The target was ubiquitin carboxyl-terminal hydrolase 8-like from Euteleostomi, possibly a single domain of it. Enzymes of this family remove ubiquitin from other proteins.

Target sequence: MPAVSSGVKDLYLSTNLGDLNKKAEVKPDKINTKSYVQSACKIFKAAEECRLDGDEEKAYVLYMKYLTVYDLIKKRPDFKQQQEFFLSLLGPTSFKKAIEEAEKLSESLKLRYEEVEVRKKLEEKERQEEKKRREDKVEKDGGRASPKGGKEIKKVKEQKELKNGPSIGEDGNQQTD

The site was almost entirely helical, with N16 in a loop at its edge. It mixed greasy residues (L17, M64, L67, F95, I99) with charged ones, both positive (K22, K74, K80, K96, K110) and negative (D71, E100, E103). The binder was a 75-residue minibinder that met this surface mainly through its first helix, helix 1. All structures here, and every effect on binding, were computed rather than measured at the bench.

Starting design: SNETMRELRKMDMFLRIMRKILILEAEANREIKAVLAANGNKLTPDVRRQIGAITARYYRGPDRVVEEEEAKFRQ

The first design carried F14I + I21L, both in helix 1. In the starting design, the binder's F14 lay against the target's M64 and L67, while I21, two turns further on, rested on F95. The pair was predicted to be strongly deleterious, and the starting design remained the running best. The model gave no reliable placement for either new side chain. Isoleucine lacks phenylalanine's flat aromatic ring, which may have mattered beside M64 and L67, but the two edits were not separated.

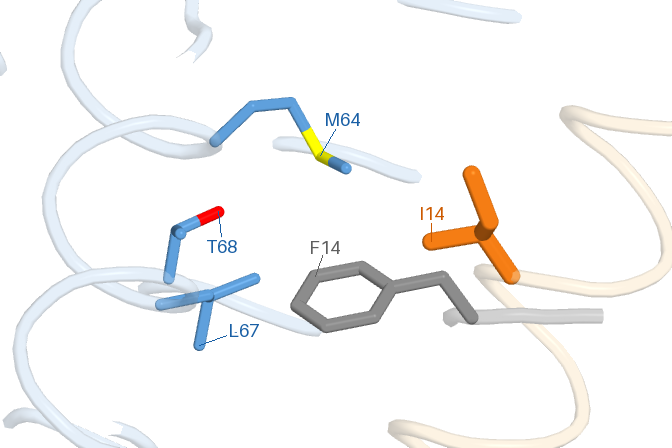
Close-up of F14I near target residues M64, L67 and T68, with the old side chain in gray, the new one in orange and the target's residues in blue. Here and below, any dashes link polar atoms that lie close in one sampled model; the text counts only contacts that most of the models share.

Next came I21V + T55V on the same starting design. I21 touched the target's F95; T55, in helix 2, had no lasting contact with the target. This design was predicted to be deleterious, by a plain margin, and was not kept. V21 still reached F95, and V55 touched nothing steadily. Valine is one carbon smaller than isoleucine, so a thinner contact with F95 is a possible cause, though T55V could have contributed.

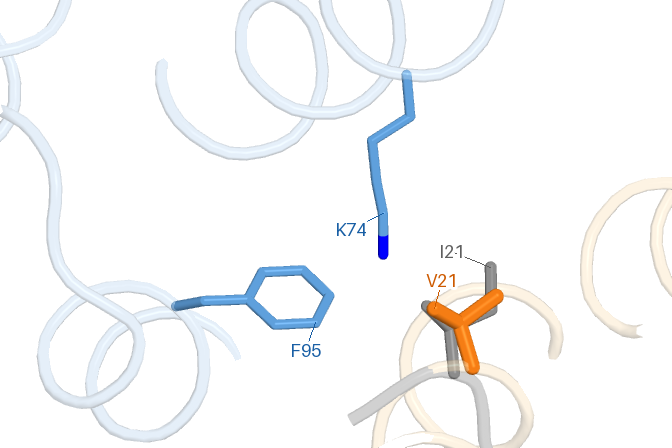
Close-up of I21V with target residues K74 and F95.

The next design combined E25I + N29H, near the far end of helix 1. E25 formed a salt bridge with the target's K74, and N29 made no steady contact. Together the edits were predicted to be highly deleterious, leaving the running best unchanged. No dependable bound arrangement came out of the model. Isoleucine has no charge to offer K74, a likely part of the problem, but the pair left the share of N29H open.

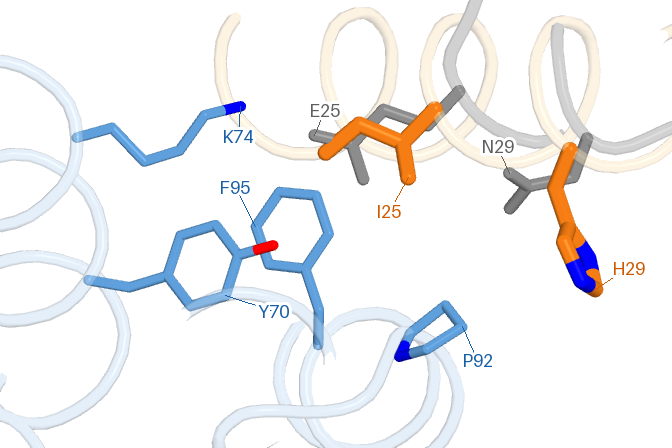
Close-up of E25I and N29H, laid onto the earlier design's pose, with target residues Y70, K74, P92 and F95.

L15Y + M18V then changed two neighbors on the binding face of helix 1. L15 packed against the target's M64 and E103, and M18 against F95 and I99. The computed effect was again severely deleterious, and the design was dropped. The new contacts could not be read with any confidence. Tyrosine is bulkier than leucine and valine shorter than methionine, so one position may have been overfilled and the other underfilled; which counted more was unknown.

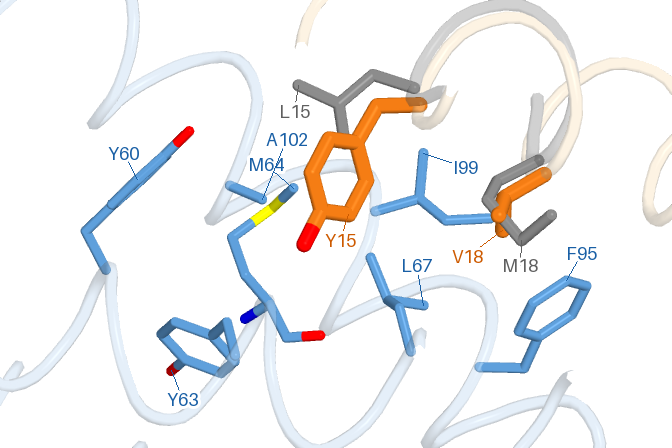
Close-up of L15Y and M18V, laid onto the earlier design's pose, with target residues Y60, Y63, M64, L67, F95, I99 and A102.

L15Y returned with a different partner in L15Y + L22A. L15 had the contacts just described, while L22, one turn beyond M18, covered the target's F95, K96 and I99. This design too was predicted to be strongly deleterious and was set aside, with neither residue placed convincingly. Alanine keeps very little of leucine's greasy surface, which would probably have left F95 and I99 less covered, but L15Y was changed at the same time.

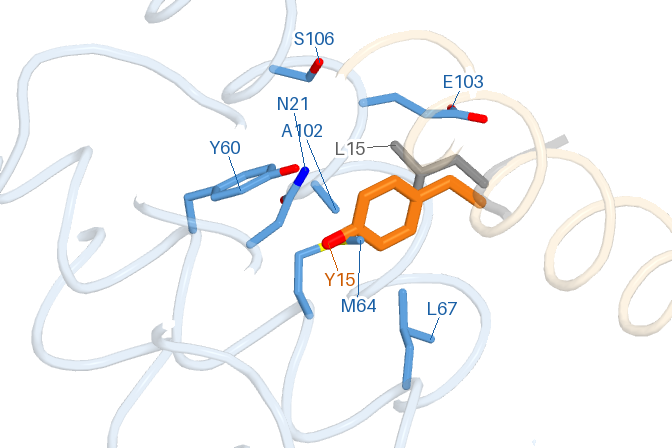
Close-up of L15Y, laid onto the earlier design's pose, with target residues N21, Y60, M64, L67, A102, E103 and S106.

E25I was then tried alone, still on the starting design, where E25 paired its negative charge with the target's K74. By itself the edit was predicted to be strongly deleterious, and E25 stayed. The model offered no trustworthy pose for I25. With N29 untouched, the loss could be assigned to this position, and the missing negative charge opposite K74 was the simplest explanation.

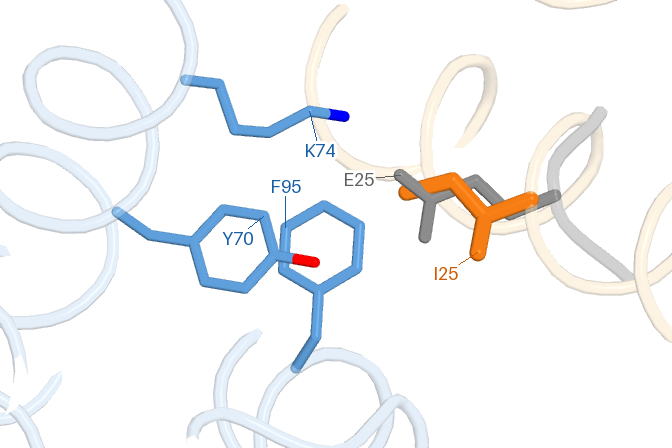
Close-up of E25I, laid onto the earlier design's pose, with target residues Y70, K74 and F95.

M18I swapped one greasy side chain for another in the middle of helix 1, where M18 touched the target's F95 and I99. The edit was predicted to be deleterious by a large margin, and the running best kept its methionine. Where I18 would have settled was unclear. Both residues are hydrophobic, so shape was the likelier issue: methionine is longer and more flexible than isoleucine.

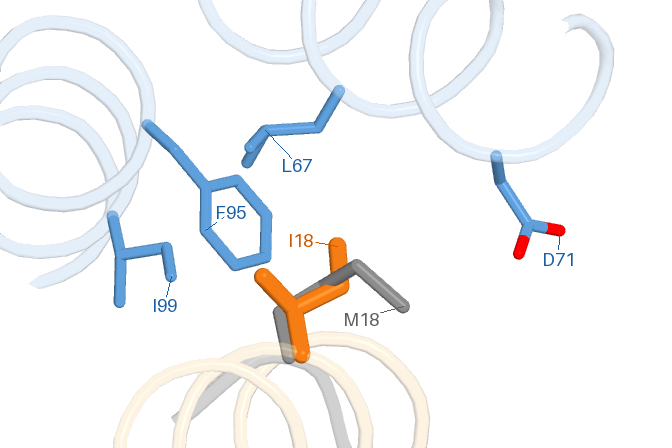
Close-up of M18I, laid onto the earlier design's pose, with target residues L67, D71, F95 and I99.

E25V put another uncharged, branched residue at the position that had bridged to the target's K74. It was predicted to be strongly deleterious, and the starting design still stood. Again the model did not settle on a believable arrangement. Valine, like isoleucine, cannot answer a lysine's positive charge, so the result fitted the same inference.

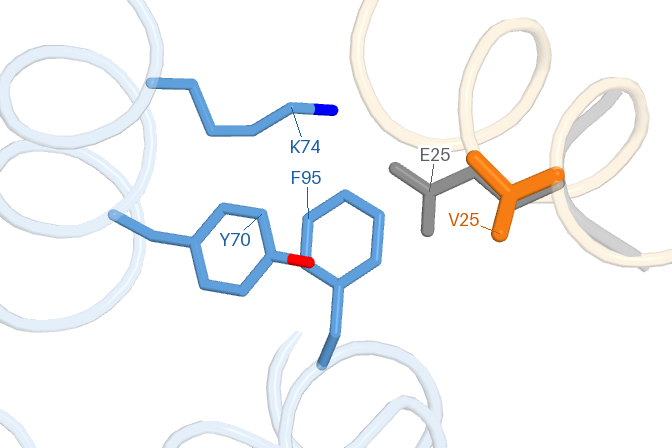
Close-up of E25V, laid onto the earlier design's pose, with target residues Y70, K74 and F95.

M18L tested leucine at the position that lay on the target's F95 and I99. This edit, too, was predicted to be highly deleterious and was not carried forward. Its contacts could not be established. Leucine is greasy but shorter than methionine, so methionine's reach and flexibility remained a plausible requirement, though the size of the drop was surprising for so mild a swap.

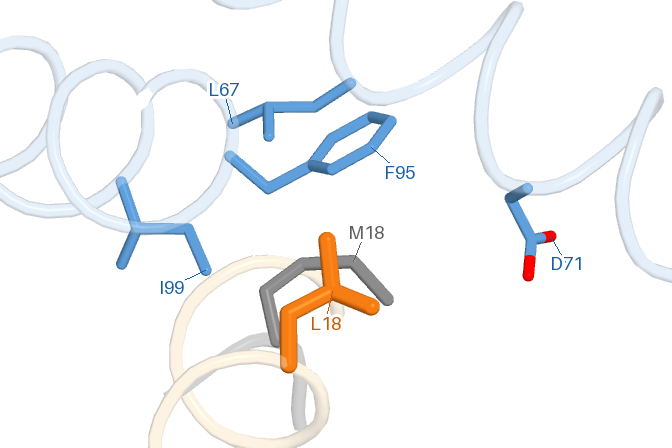
Close-up of M18L with target residues L67, D71, F95 and I99.

L15I exchanged leucine for its isomer at the position that touched the target's M64 and E103. The design was predicted to be deleterious, plainly though not drastically, and L15 was retained. No firm contacts could be given for I15. The two side chains have the same atoms and the same greasiness, which pointed to shape, since isoleucine branches closer to the backbone.

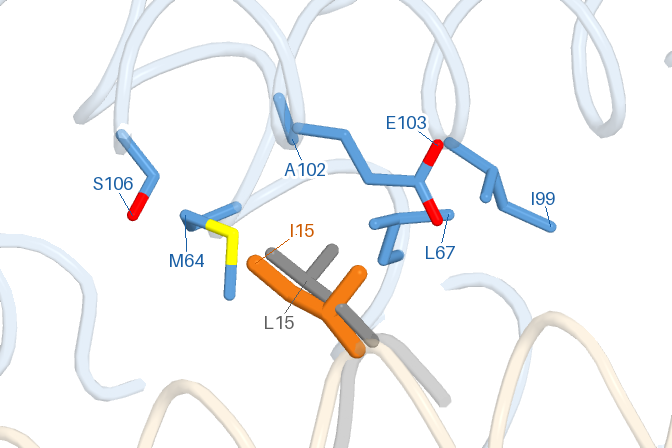
Close-up of L15I with target residues M64, L67, I99, A102, E103 and S106.

E7T + L8I moved the changes to the early turns of helix 1. E7 sat against the target's G18, and L8 against L17. The pair was predicted to be strongly beneficial and became the running best, so later designs carried T7 and I8. T7 touched G18 and N21, and its backbone gained an H-bond to N21; I8 reached both L17 and G18. A small, uncharged side chain at 7 may have allowed a closer approach to G18, but the edits came together and the credit could not be divided.

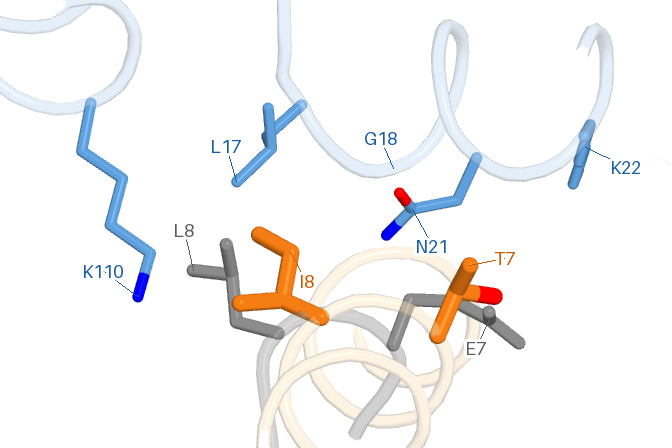
Close-up of E7T and L8I with target residues L17, G18, N21, K22 and K110.

On this new running best, L22R placed a positive charge where L22 had packed on the target's F95, K96 and I99. The edit was predicted to be strongly deleterious and was rejected. R22 still touched all three residues, but its charge now lay close to that of K96. Nearby, M18 gained a contact with D71 while R19 lost its packing on I99. Repulsion between two like charges was the probable cause.

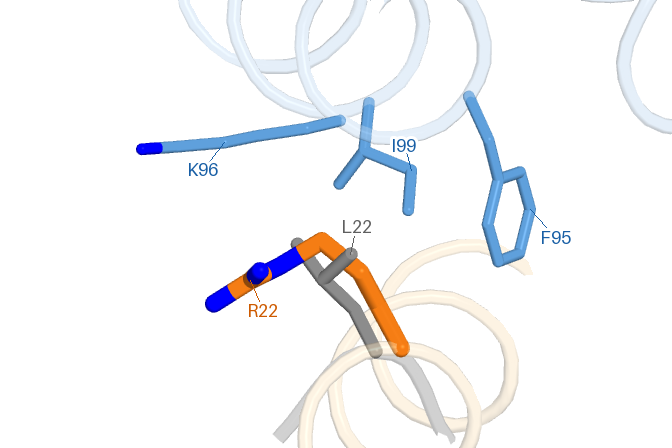
Close-up of L22R with target residues F95, K96 and I99.

M11R + M18V followed. M11 packed against the target's N21 and M64, and M18 still lay on F95 and I99. The predicted effect was heavily deleterious, so both methionines stayed in the running best. Neither new residue could be placed reliably. Arginine brings a charge to a spot beside the greasy M64, and valine is shorter than methionine; either could have hurt, and the pair did not say which.

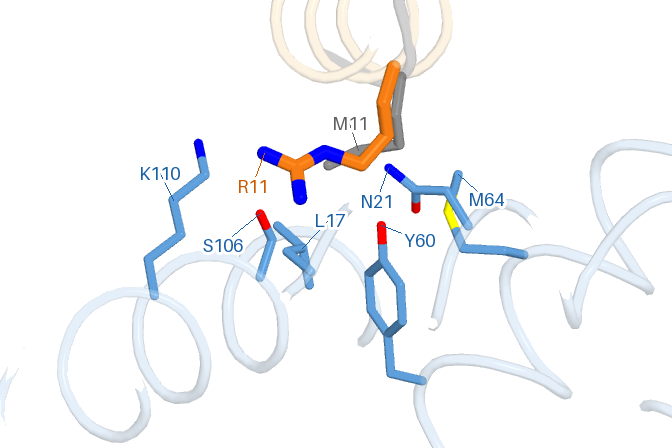
Close-up of M11R, laid onto the earlier design's pose, with target residues L17, N21, Y60, M64, S106 and K110.

R19N altered a residue with two roles: R19 packed on the target's I99 and formed a salt bridge with E103. The edit was predicted to be strongly deleterious, and the arginine was kept. N19 had no dependable contacts in the model. Asparagine is shorter and uncharged, so it could not have replaced the salt bridge, which was probably the main loss.

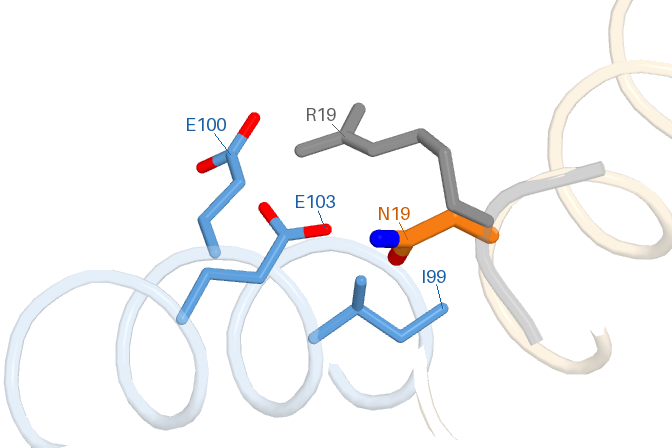
Close-up of R19N, laid onto the earlier design's pose, with target residues I99, E100 and E103.

M11G removed the whole side chain at the position that had packed on the target's N21 and M64. The design was predicted to be beneficial, by a clear margin, and became the running best, now carrying T7, I8 and G11. G11 only grazed N21 and M64, while T7 picked up a contact with K22. Glycine usually loosens a helix, and the contacts at 11 had shrunk, so they did not explain the gain; relief of crowding was one possibility.

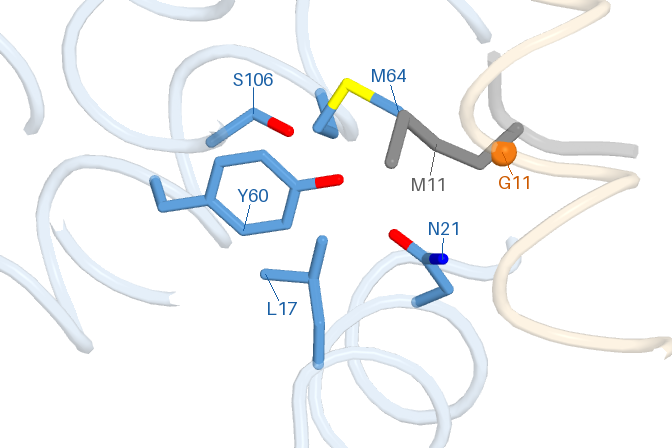
Close-up of M11G with target residues L17, N21, Y60, M64 and S106.

T7V revisited one of the carried edits. T7 packed on the target's G18 and K22, and its backbone held an H-bond to N21. The change was predicted to be neutral, and T7 remained. V7 kept every one of those contacts. Because the H-bond came from the backbone, it did not depend on threonine's hydroxyl, and valine is of nearly the same size.

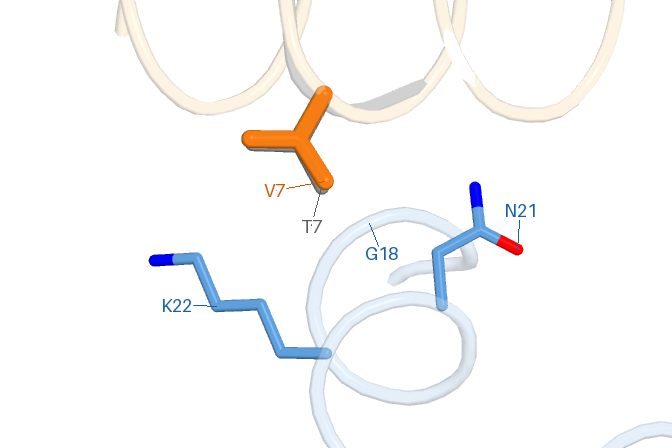
Close-up of T7V with target residues G18, N21 and K22.

T4I + R6Y changed the opening turns of helix 1. T4 packed on the target's N16, and R6 had no steady contact. The two edits were predicted to make essentially no difference, and the running best was left as it was. I4 still lay on N16, and Y6 found no partner on the target. With the contacts unchanged, a flat result was unsurprising.

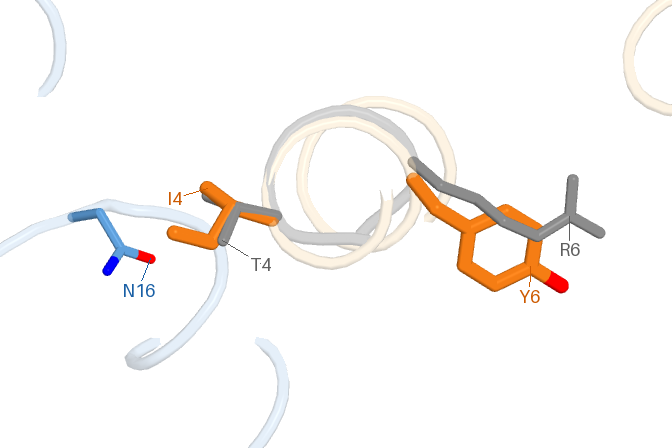
Close-up of T4I and R6Y with target residue N16.

M5Q + V47A altered one residue in helix 1 and one in helix 2, neither of which had a lasting contact with the target. The design was predicted to be neutral, and it was not carried forward. Q5 and A47 made no steady contacts either, which fitted positions lying outside the interface.

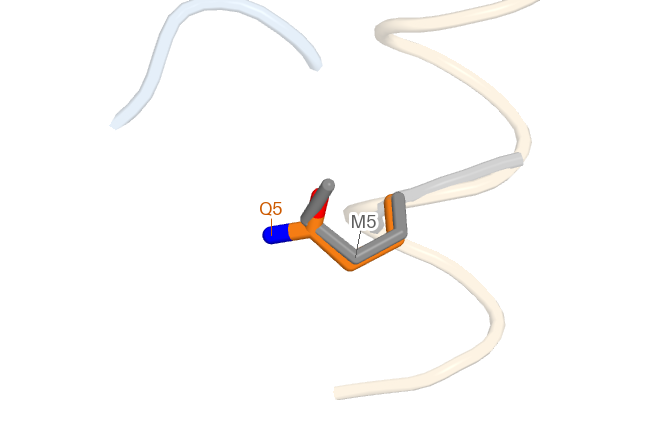
Close-up of M5Q, where no target residue is close enough to be drawn.

The overall best was therefore the starting design with E7T, L8I and M11G. It was predicted to bind far better than the start, with a confidently modelled interface.

Final design: SNETMRTIRKGDMFLRIMRKILILEAEANREIKAVLAANGNKLTPDVRRQIGAITARYYRGPDRVVEEEEAKFRQ

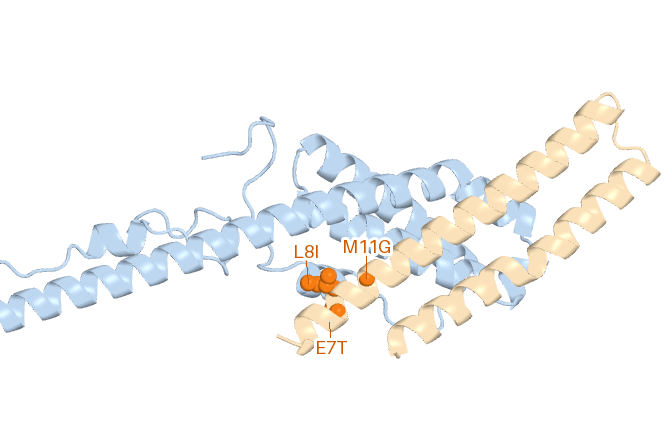
The whole final complex, with the target in pale blue, the binder in pale orange and the side chains that differ from the start as orange spheres.

What the predictions favored was a binder that laid one face of helix 1 along the target, from E3 to E25. At its early end, E3 paired with the target's K22, T4 rested on N16, and position 7 wanted a small, uncharged side chain: threonine and valine did equally well, with the backbone H-bond to N21 in place. I8 covered L17, though its own contribution was never separated from that of E7T. At 11, glycine was preferred to methionine for reasons the contacts left open, and arginine fared badly in its one paired test.

The middle of the helix called for greasy side chains of particular shapes. M18 lay on F95 and I99, and neither isoleucine nor leucine could stand in for it; valine failed too, though only in pairs. L15, beside M64, was preferred to its isomer isoleucine, and tyrosine appeared only in failing pairs. L22 had to stay uncharged next to K96. F14 and I21 seemed to suit M64, L67 and F95, but their replacements were tested only in combination, so that advice is weaker.

Charge mattered where it had a partner. The predictions favored a negative residue at 25 to meet K74, and an arginine at 19 to meet E103 while covering I99. The things to avoid were uncharged residues at those two positions, a positive charge beside K96, and the assumption that one greasy side chain can replace another. Positions 5, 6 and 47, which had no steady contact with the target, tolerated the changes tried and offered little to gain.